User: How does this nanobody sit on its target, a glutathione S-transferase N-terminal domain-containing protein from Pseudomonadota?

Target: MGTPCRILGKASSINVRKVLWTCEELDLSYQQEDWGSGFQSTHSPEFLALNPNAQVPVLIDDAGALWESNSICRYLANLHPGSGLLPIAPRARALVEQWMDWQGTQ

Starting nanobody: QVQLQESGGGLVQPGGSLRLSCAASGTDFRYRSMGWYRQAPGKERELVASITFYGKLKYAESVEGRFTISRDNVKNTLYLQMNSLKPEDTAMYYCRDKQSDSWGQGTQVTVSS

Backbone model:
Amino acid sequence: MGTPCRILGKASSINVRKVLWTCEELDLSYQQEDWGSGFQSTHSPEFLALNPNAQVPVLIDDAGALWESNSICRYLANLHPGSGLLPIAPRARALVEQWMDWQGTQ
Amino acid sequence: QVQLQESGGGLVQPGGSLRLSCAASGTDFRYRSMGWYRQAPGKERELVASITFYGKLKYAESVEGRFTISRDNVKNTLYLQMNSLKPEDTAMYYCRDKQSDSWGQGTQVTVSS
Repeated sequence: MGTPCRILGKASSINVRKVLWTCEELDLSYQQEDWGSGFQSTHSPEFLALNPNAQVPVLIDDAGALWESNSICRYLANLHPGSGLLPIAPRARALVEQWMDWQGTQ
Repeated sequence: QVQLQESGGGLVQPGGSLRLSCAASGTDFRYRSMGWYRQAPGKERELVASITFYGKLKYAESVEGRFTISRDNVKNTLYLQMNSLKPEDTAMYYCRDKQSDSWGQGTQVTVSS
């Protein structure tokens, strides 16, 4: 990317931290912007245009806005397949994804 | 709105020690990934050490074993313990909140041979 991707969401949110963790493990350039309770409202028109569910995190990069923390983490890992963060081999990948899916349904 | 203020720099003899501090405000420090960077005259700013909000540490090869980064989430303070200082460690040292790309004003460290 020519510019850092933007991560919209307050760092006190565990789902935002999951994305921040992924960025750190991949050595990505990013900027985190405070959105949510105590900061900019996720119910504003500009935020709803990015995520109609009014929830953080939202990733913004050259391809646009992406929401859902596990989807963001998978996307970032797939952009950097040599990282090992999301395995390519089907069984190894399934083992990682079962934990992501378990966390997302709690 | 993150505000960072470095302190603890000064003049020290080779082999000496200094501890740098960076006071943070305007953010929930517990959830910030932080770093120390330095810039010598005529050189580019370089990473010295970093600590993620989950505790993962990184050090520049030139300082590993001599410098220790740490944090105090109660005092909202980032530290850099610098031991066995060398003349090549002379630089302006900056604290950074990696997530907002906020920087302090810097504190000068001078190691005089």

Advisor: All structures and outcomes here are computed predictions, not laboratory measurements. Numbering is sequential along each chain, with no antibody scheme.

In CDR1, Y31 rests against target A11, S12 and R17, while R32 hydrogen-bonds to target Q32. CDR2 covers a target helix: T52 meets E24, F53 lies over R17, L20 and W21, and Y54 contacts W21 and E24 and hydrogen-bonds to E25. Binder K56, K58 and K98 form salt bridges with target E25, D27 and E24, respectively. In CDR3, Q99 lies against target Y30 and bonds to target Q32 through both backbone and side chain.

User: What does the binder mutation D28E do?

Advisor: It is predicted to be tolerated, with no real change. D28 has no stable contact, whereas the longer glutamate reaches a hydrogen bond with target S12. The starting design remains the parent, the best so far.

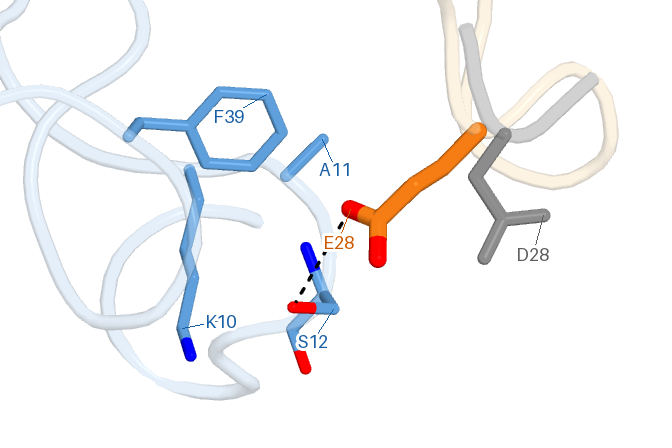
D28E near target A11, S12 and F39, with the old side chain gray, the new one orange and target residues blue. Each close-up shows one of several predicted models, with close polar atoms joined by dashes; the discussion ignores those that don't recur across predictions.

User: What about D28E, R32H and Q99N together?

Advisor: This candidate is expected to enhance affinity and becomes the parent. E28 bonds to target A11 and S12 and contacts F39, despite the like charge of nearby D34. H32 gives up arginine's bond to target Q32, but N99 keeps the Q32 bonds and adds one to Y30. Binder S33 also gains a bond to target E24. This comparison cannot apportion the credit.

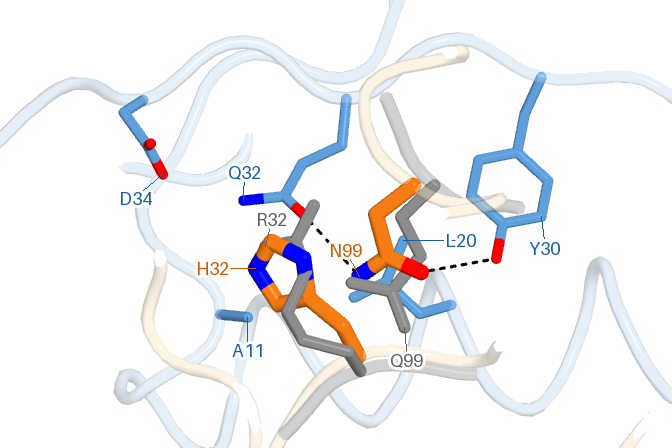
Q99N and R32H with target A11, Y30 and Q32.

User: And E28D, Y54I and N99K?

Advisor: They are predicted to be severely damaging. The parent's hydrogen-bonding side chains change at the target's loop, helix and strand at once. No reliable binding arrangement emerges, so the cause is unresolved.

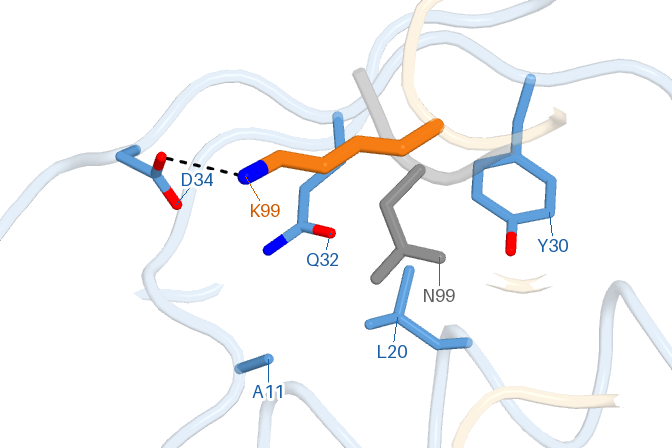
N99K beside target Y30 and Q32.

User: What happens with N99Q alone?

Advisor: This reversion is expected to reduce affinity. Glutamine keeps the bonds to target Q32 but loses the one to Y30, and binder T52 leaves target E24. The shorter asparagine seems to position its amide better, so it stays.

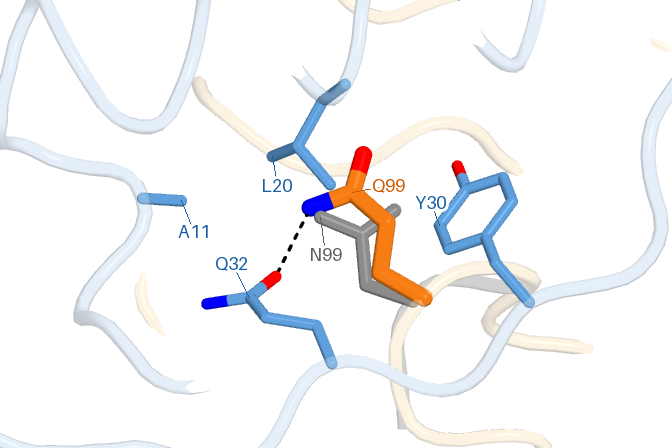
N99Q beside target Y30 and Q32.

User: How do Y54V, K98H and D101A fare?

Advisor: The prediction is that they are very harmful. They remove the ring against target W21, the lysine paired with E24 and an aspartate grazing Q31. The complex is too uncertain to show which loss matters.

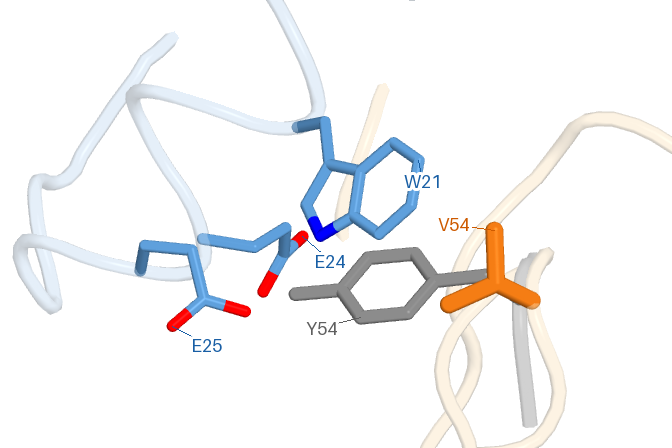
Y54V with target W21, E24 and E25.

User: What about E28S, Y54W and N99Y?

Advisor: A large drop in affinity is expected, with no trustworthy placement of the binder. Serine may fall short of target S12, or the bulkier rings may fit poorly at the helix and strand.

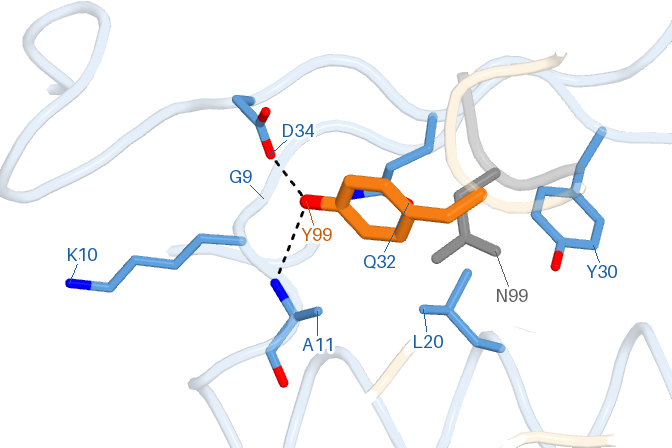
N99Y near target L20, Y30 and Q32.

User: And S100N?

Advisor: It is predicted to be advantageous and joins the parent. Serine and asparagine both merely brush target Q31 and Q32, so the contacts do not explain the gain.

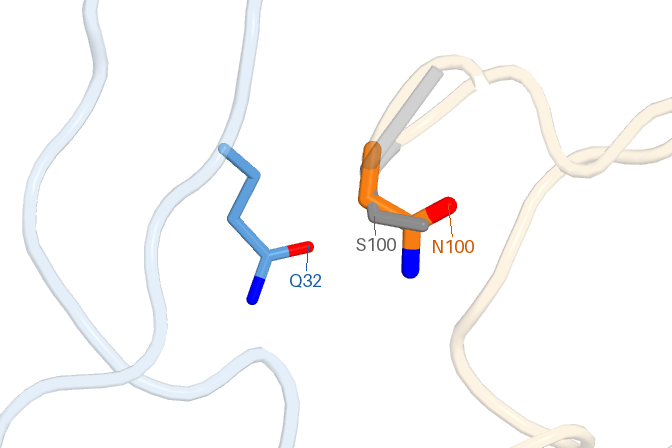
S100N beside target Q32.

User: What does L57I do?

Advisor: It is predicted to be harmless, though no improvement. Neither side chain at this CDR2 position engages the target, and the parent keeps leucine.

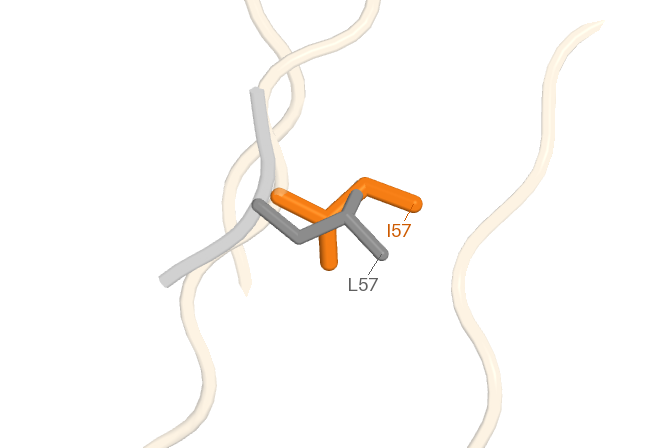
L57I, with no target residue close enough to show.

User: How about Y54E?

Advisor: That is expected to reduce affinity sharply. Tyrosine lies against target W21, E24 and E25 and bonds to E25, while glutamate offers only a hydrogen bond to W21. Losing the ring and bringing negative charge toward the target's glutamates probably both hurt.

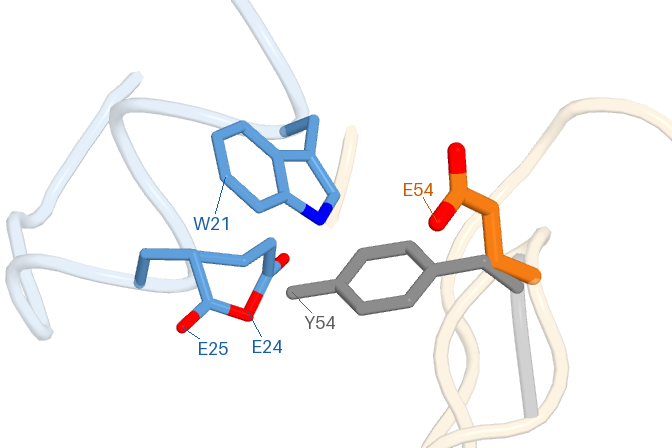
Y54E with target W21, E24 and E25.

User: And R30E?

Advisor: The charge reversal is predicted to be tolerated, with little effect. This CDR1 position has no lasting target contact before or after, and the parent is unchanged.

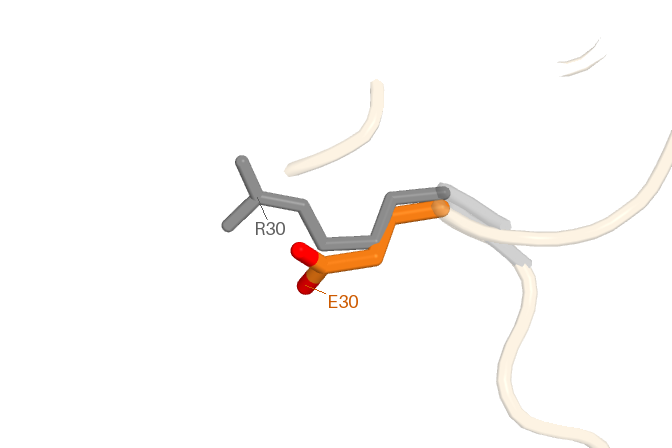
R30E, with no target residue close enough to show.

User: What about E28Y, S33A and N100P?

Advisor: Together they are predicted to be highly damaging. Y28 touches target S12 without glutamate's hydrogen bonds, and A33 cannot bond to E24. P100 meets target D34 and binder K98 meets Y30, but N99 loses its close fit and its backbone bond to target Q32. Proline may distort CDR3, though its effect is not isolated.

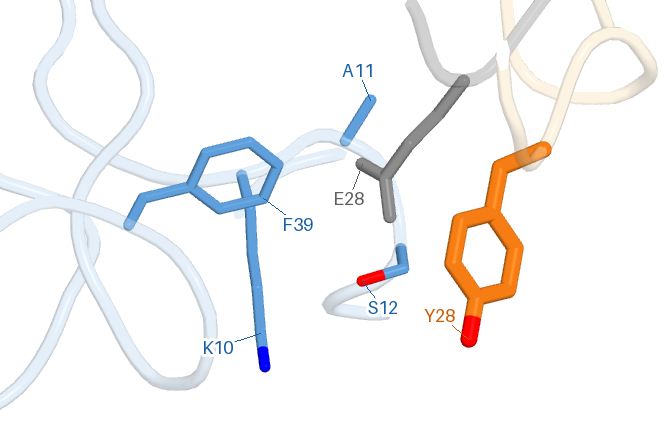
E28Y near target A11, S12 and F39.

User: How do F53E, Y54K and K56V fare?

Advisor: Expected affinity falls steeply. E53 bonds to target W21 but abandons R17 and L20, K54 retains only W21, and V56 loses the E25 salt bridge. Binder S33, T52 and K58 also lose contacts. E28 gains target K10, which apparently cannot offset stripping the aromatic cover from the helix.

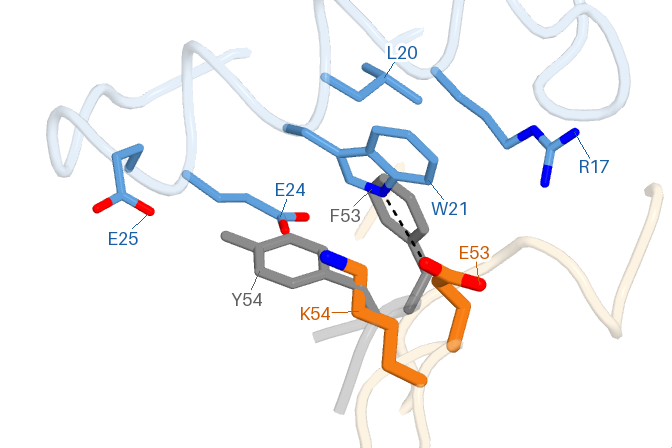
F53E and Y54K with target R17, L20, W21, E24 and E25.

User: What does N100D do?

Advisor: It is predicted to be harmful. Aspartate still skims target Q32 but no longer Q31. That small change explains little, though added negative charge may suit this acidic surface poorly.

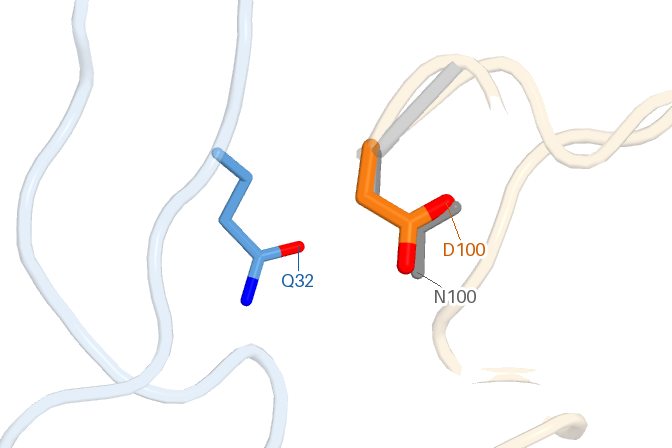
N100D beside target Q32.

User: And N99V?

Advisor: This mutation is predicted to be severely damaging, leaving no dependable model of the complex. Valine's branched, nonpolar side chain cannot make asparagine's hydrogen bonds to target Y30 and Q32, a likely reason.

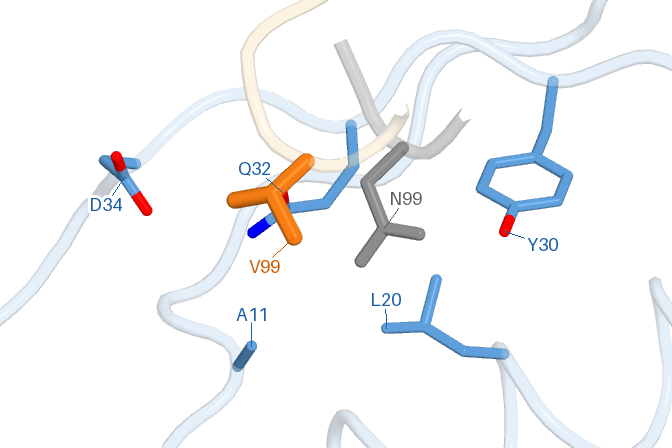
N99V beside target Y30 and Q32.

User: What about E28N, Y31T and N99T?

Advisor: They are expected to reduce affinity greatly, and the binder's position becomes uncertain. Shorter side chains may fail to reach the target's A11–S12 loop, and threonine may not replace the amide at Y30 and Q32.

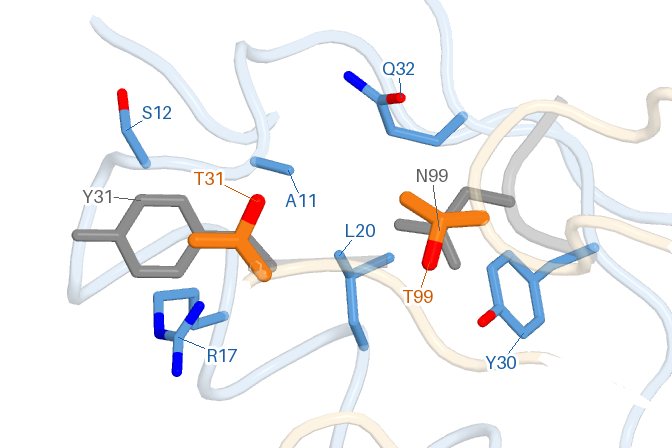
N99T and Y31T with target A11, S12, R17, Y30 and Q32.

User: And H32N, F53M and K98R?

Advisor: The combination is predicted to be very harmful. H32 makes only glancing contact, but F53 covers target L20 and W21, and K98 pairs with E24. Methionine stays hydrophobic and arginine positive, so shape may matter, but there is no credible arrangement to check.

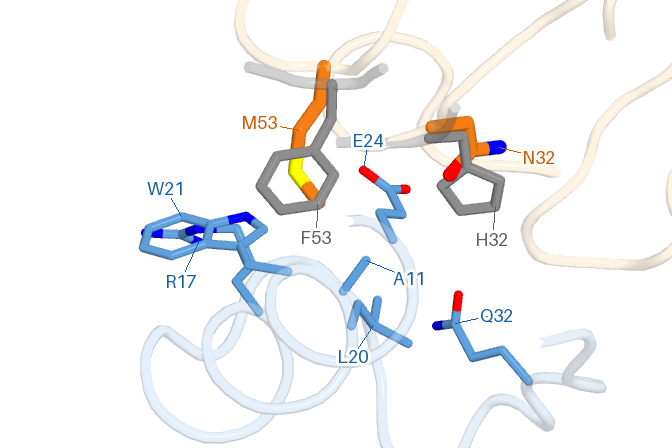
F53M and H32N with target A11, R17, L20, W21 and Q32.

User: How do Y31N, H32Q and D101H fare?

Advisor: A major loss of affinity is expected. N31 touches target A11 and bonds to R17 but leaves S12, and binder E28 loses its hydrogen bonds to that loop. Position 32 stays marginal. H101 gains bonds to target Q31 and the Y30 backbone, yet the loop losses seem to outweigh them.

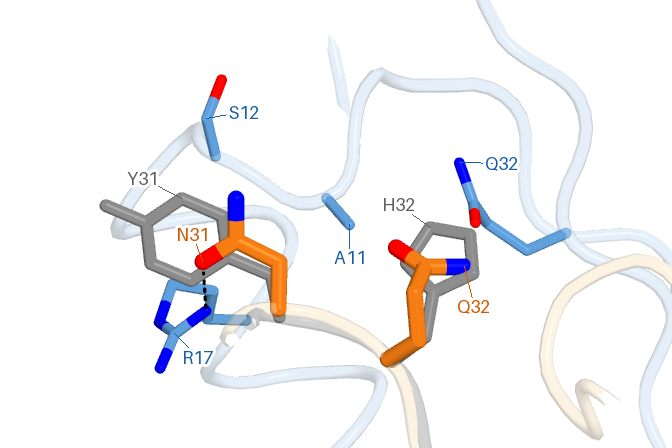
Y31N and H32Q with target A11, S12, R17 and Q32.

User: What about E28T, Y31V and Y54S?

Advisor: These are predicted to be heavily damaging, with no convincing complex. All shrink side chains, plausibly leaving gaps at target S12, R17 and W21.

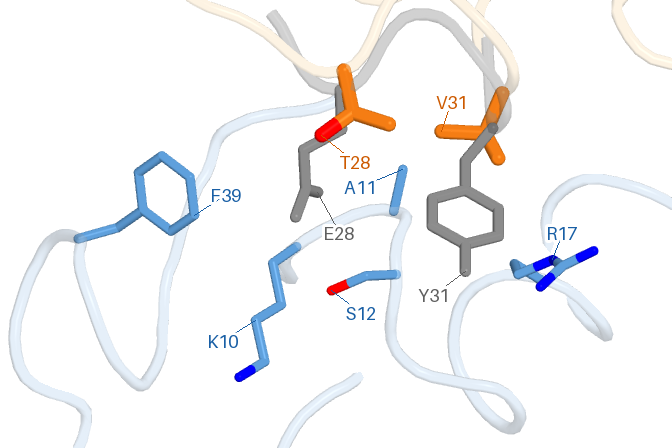
E28T and Y31V with target A11, S12, R17 and F39.

User: And R30E, L57I and D101N?

Advisor: This candidate is predicted to be helpful and becomes the parent. E30 and I57 remain out of contact. Unlike aspartate, N101 bonds to target Q31 and the Y30 backbone, and binder N100 adds a backbone bond to Q31. Since R30E and L57I are each neutral alone, D101N is the likeliest contributor, though it is not tried separately.

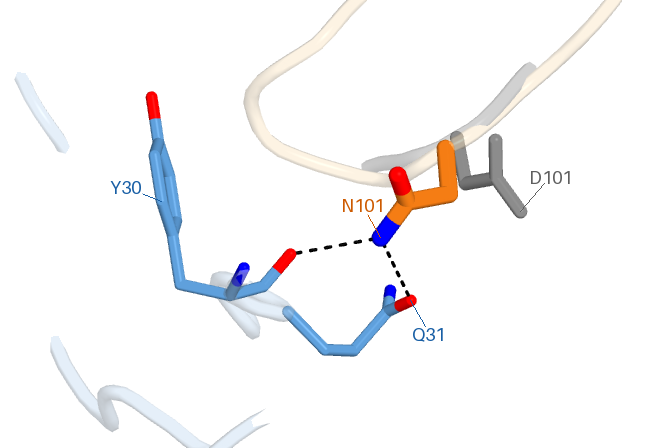
D101N beside target Y30 and Q31.

User: Which design comes out best?

Advisor: The one carrying D28E, R30E, R32H, L57I, Q99N, S100N and D101N. It is predicted to bind far better than the start, with moderate confidence in its interface.

Final nanobody: QVQLQESGGGLVQPGGSLRLSCAASGTEFEYHSMGWYRQAPGKERELVASITFYGKIKYAESVEGRFTISRDNVKNTLYLQMNSLKPEDTAMYYCRDKNNNSWGQGTQVTVSS

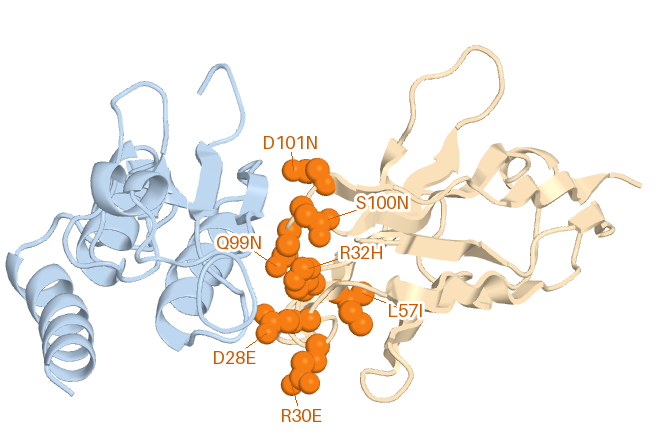
The final complex, with the target pale blue, the binder pale orange and side chains that differ from the start as orange spheres.

User: What does this target want from a binder?

Advisor: The predictions favor aromatic cover on the helix, with binder F53 over target R17, L20 and W21, and Y54 against W21 while bonding to E25. Around them, binder K56 and K98 pair with target E25 and E24, and the small S33 and T52 meet E24. At the A11–S12 loop, they favor binder Y31 beside a glutamate at 28, although that glutamate alone brings no gain.

Along the target's Y30–Q32 strand, they favor neutral amides, with asparagines at binder 99, 100 and 101. Binder 30 and 57 accept the changes tried.

Single mutations argue against acidic residues at binder 54 and 100, and against valine or the longer glutamine at 99. Shrinking Y31, replacing F53 or the lysines at 56 and 98, and putting proline at 100 also look risky, but that evidence comes only from combined mutations.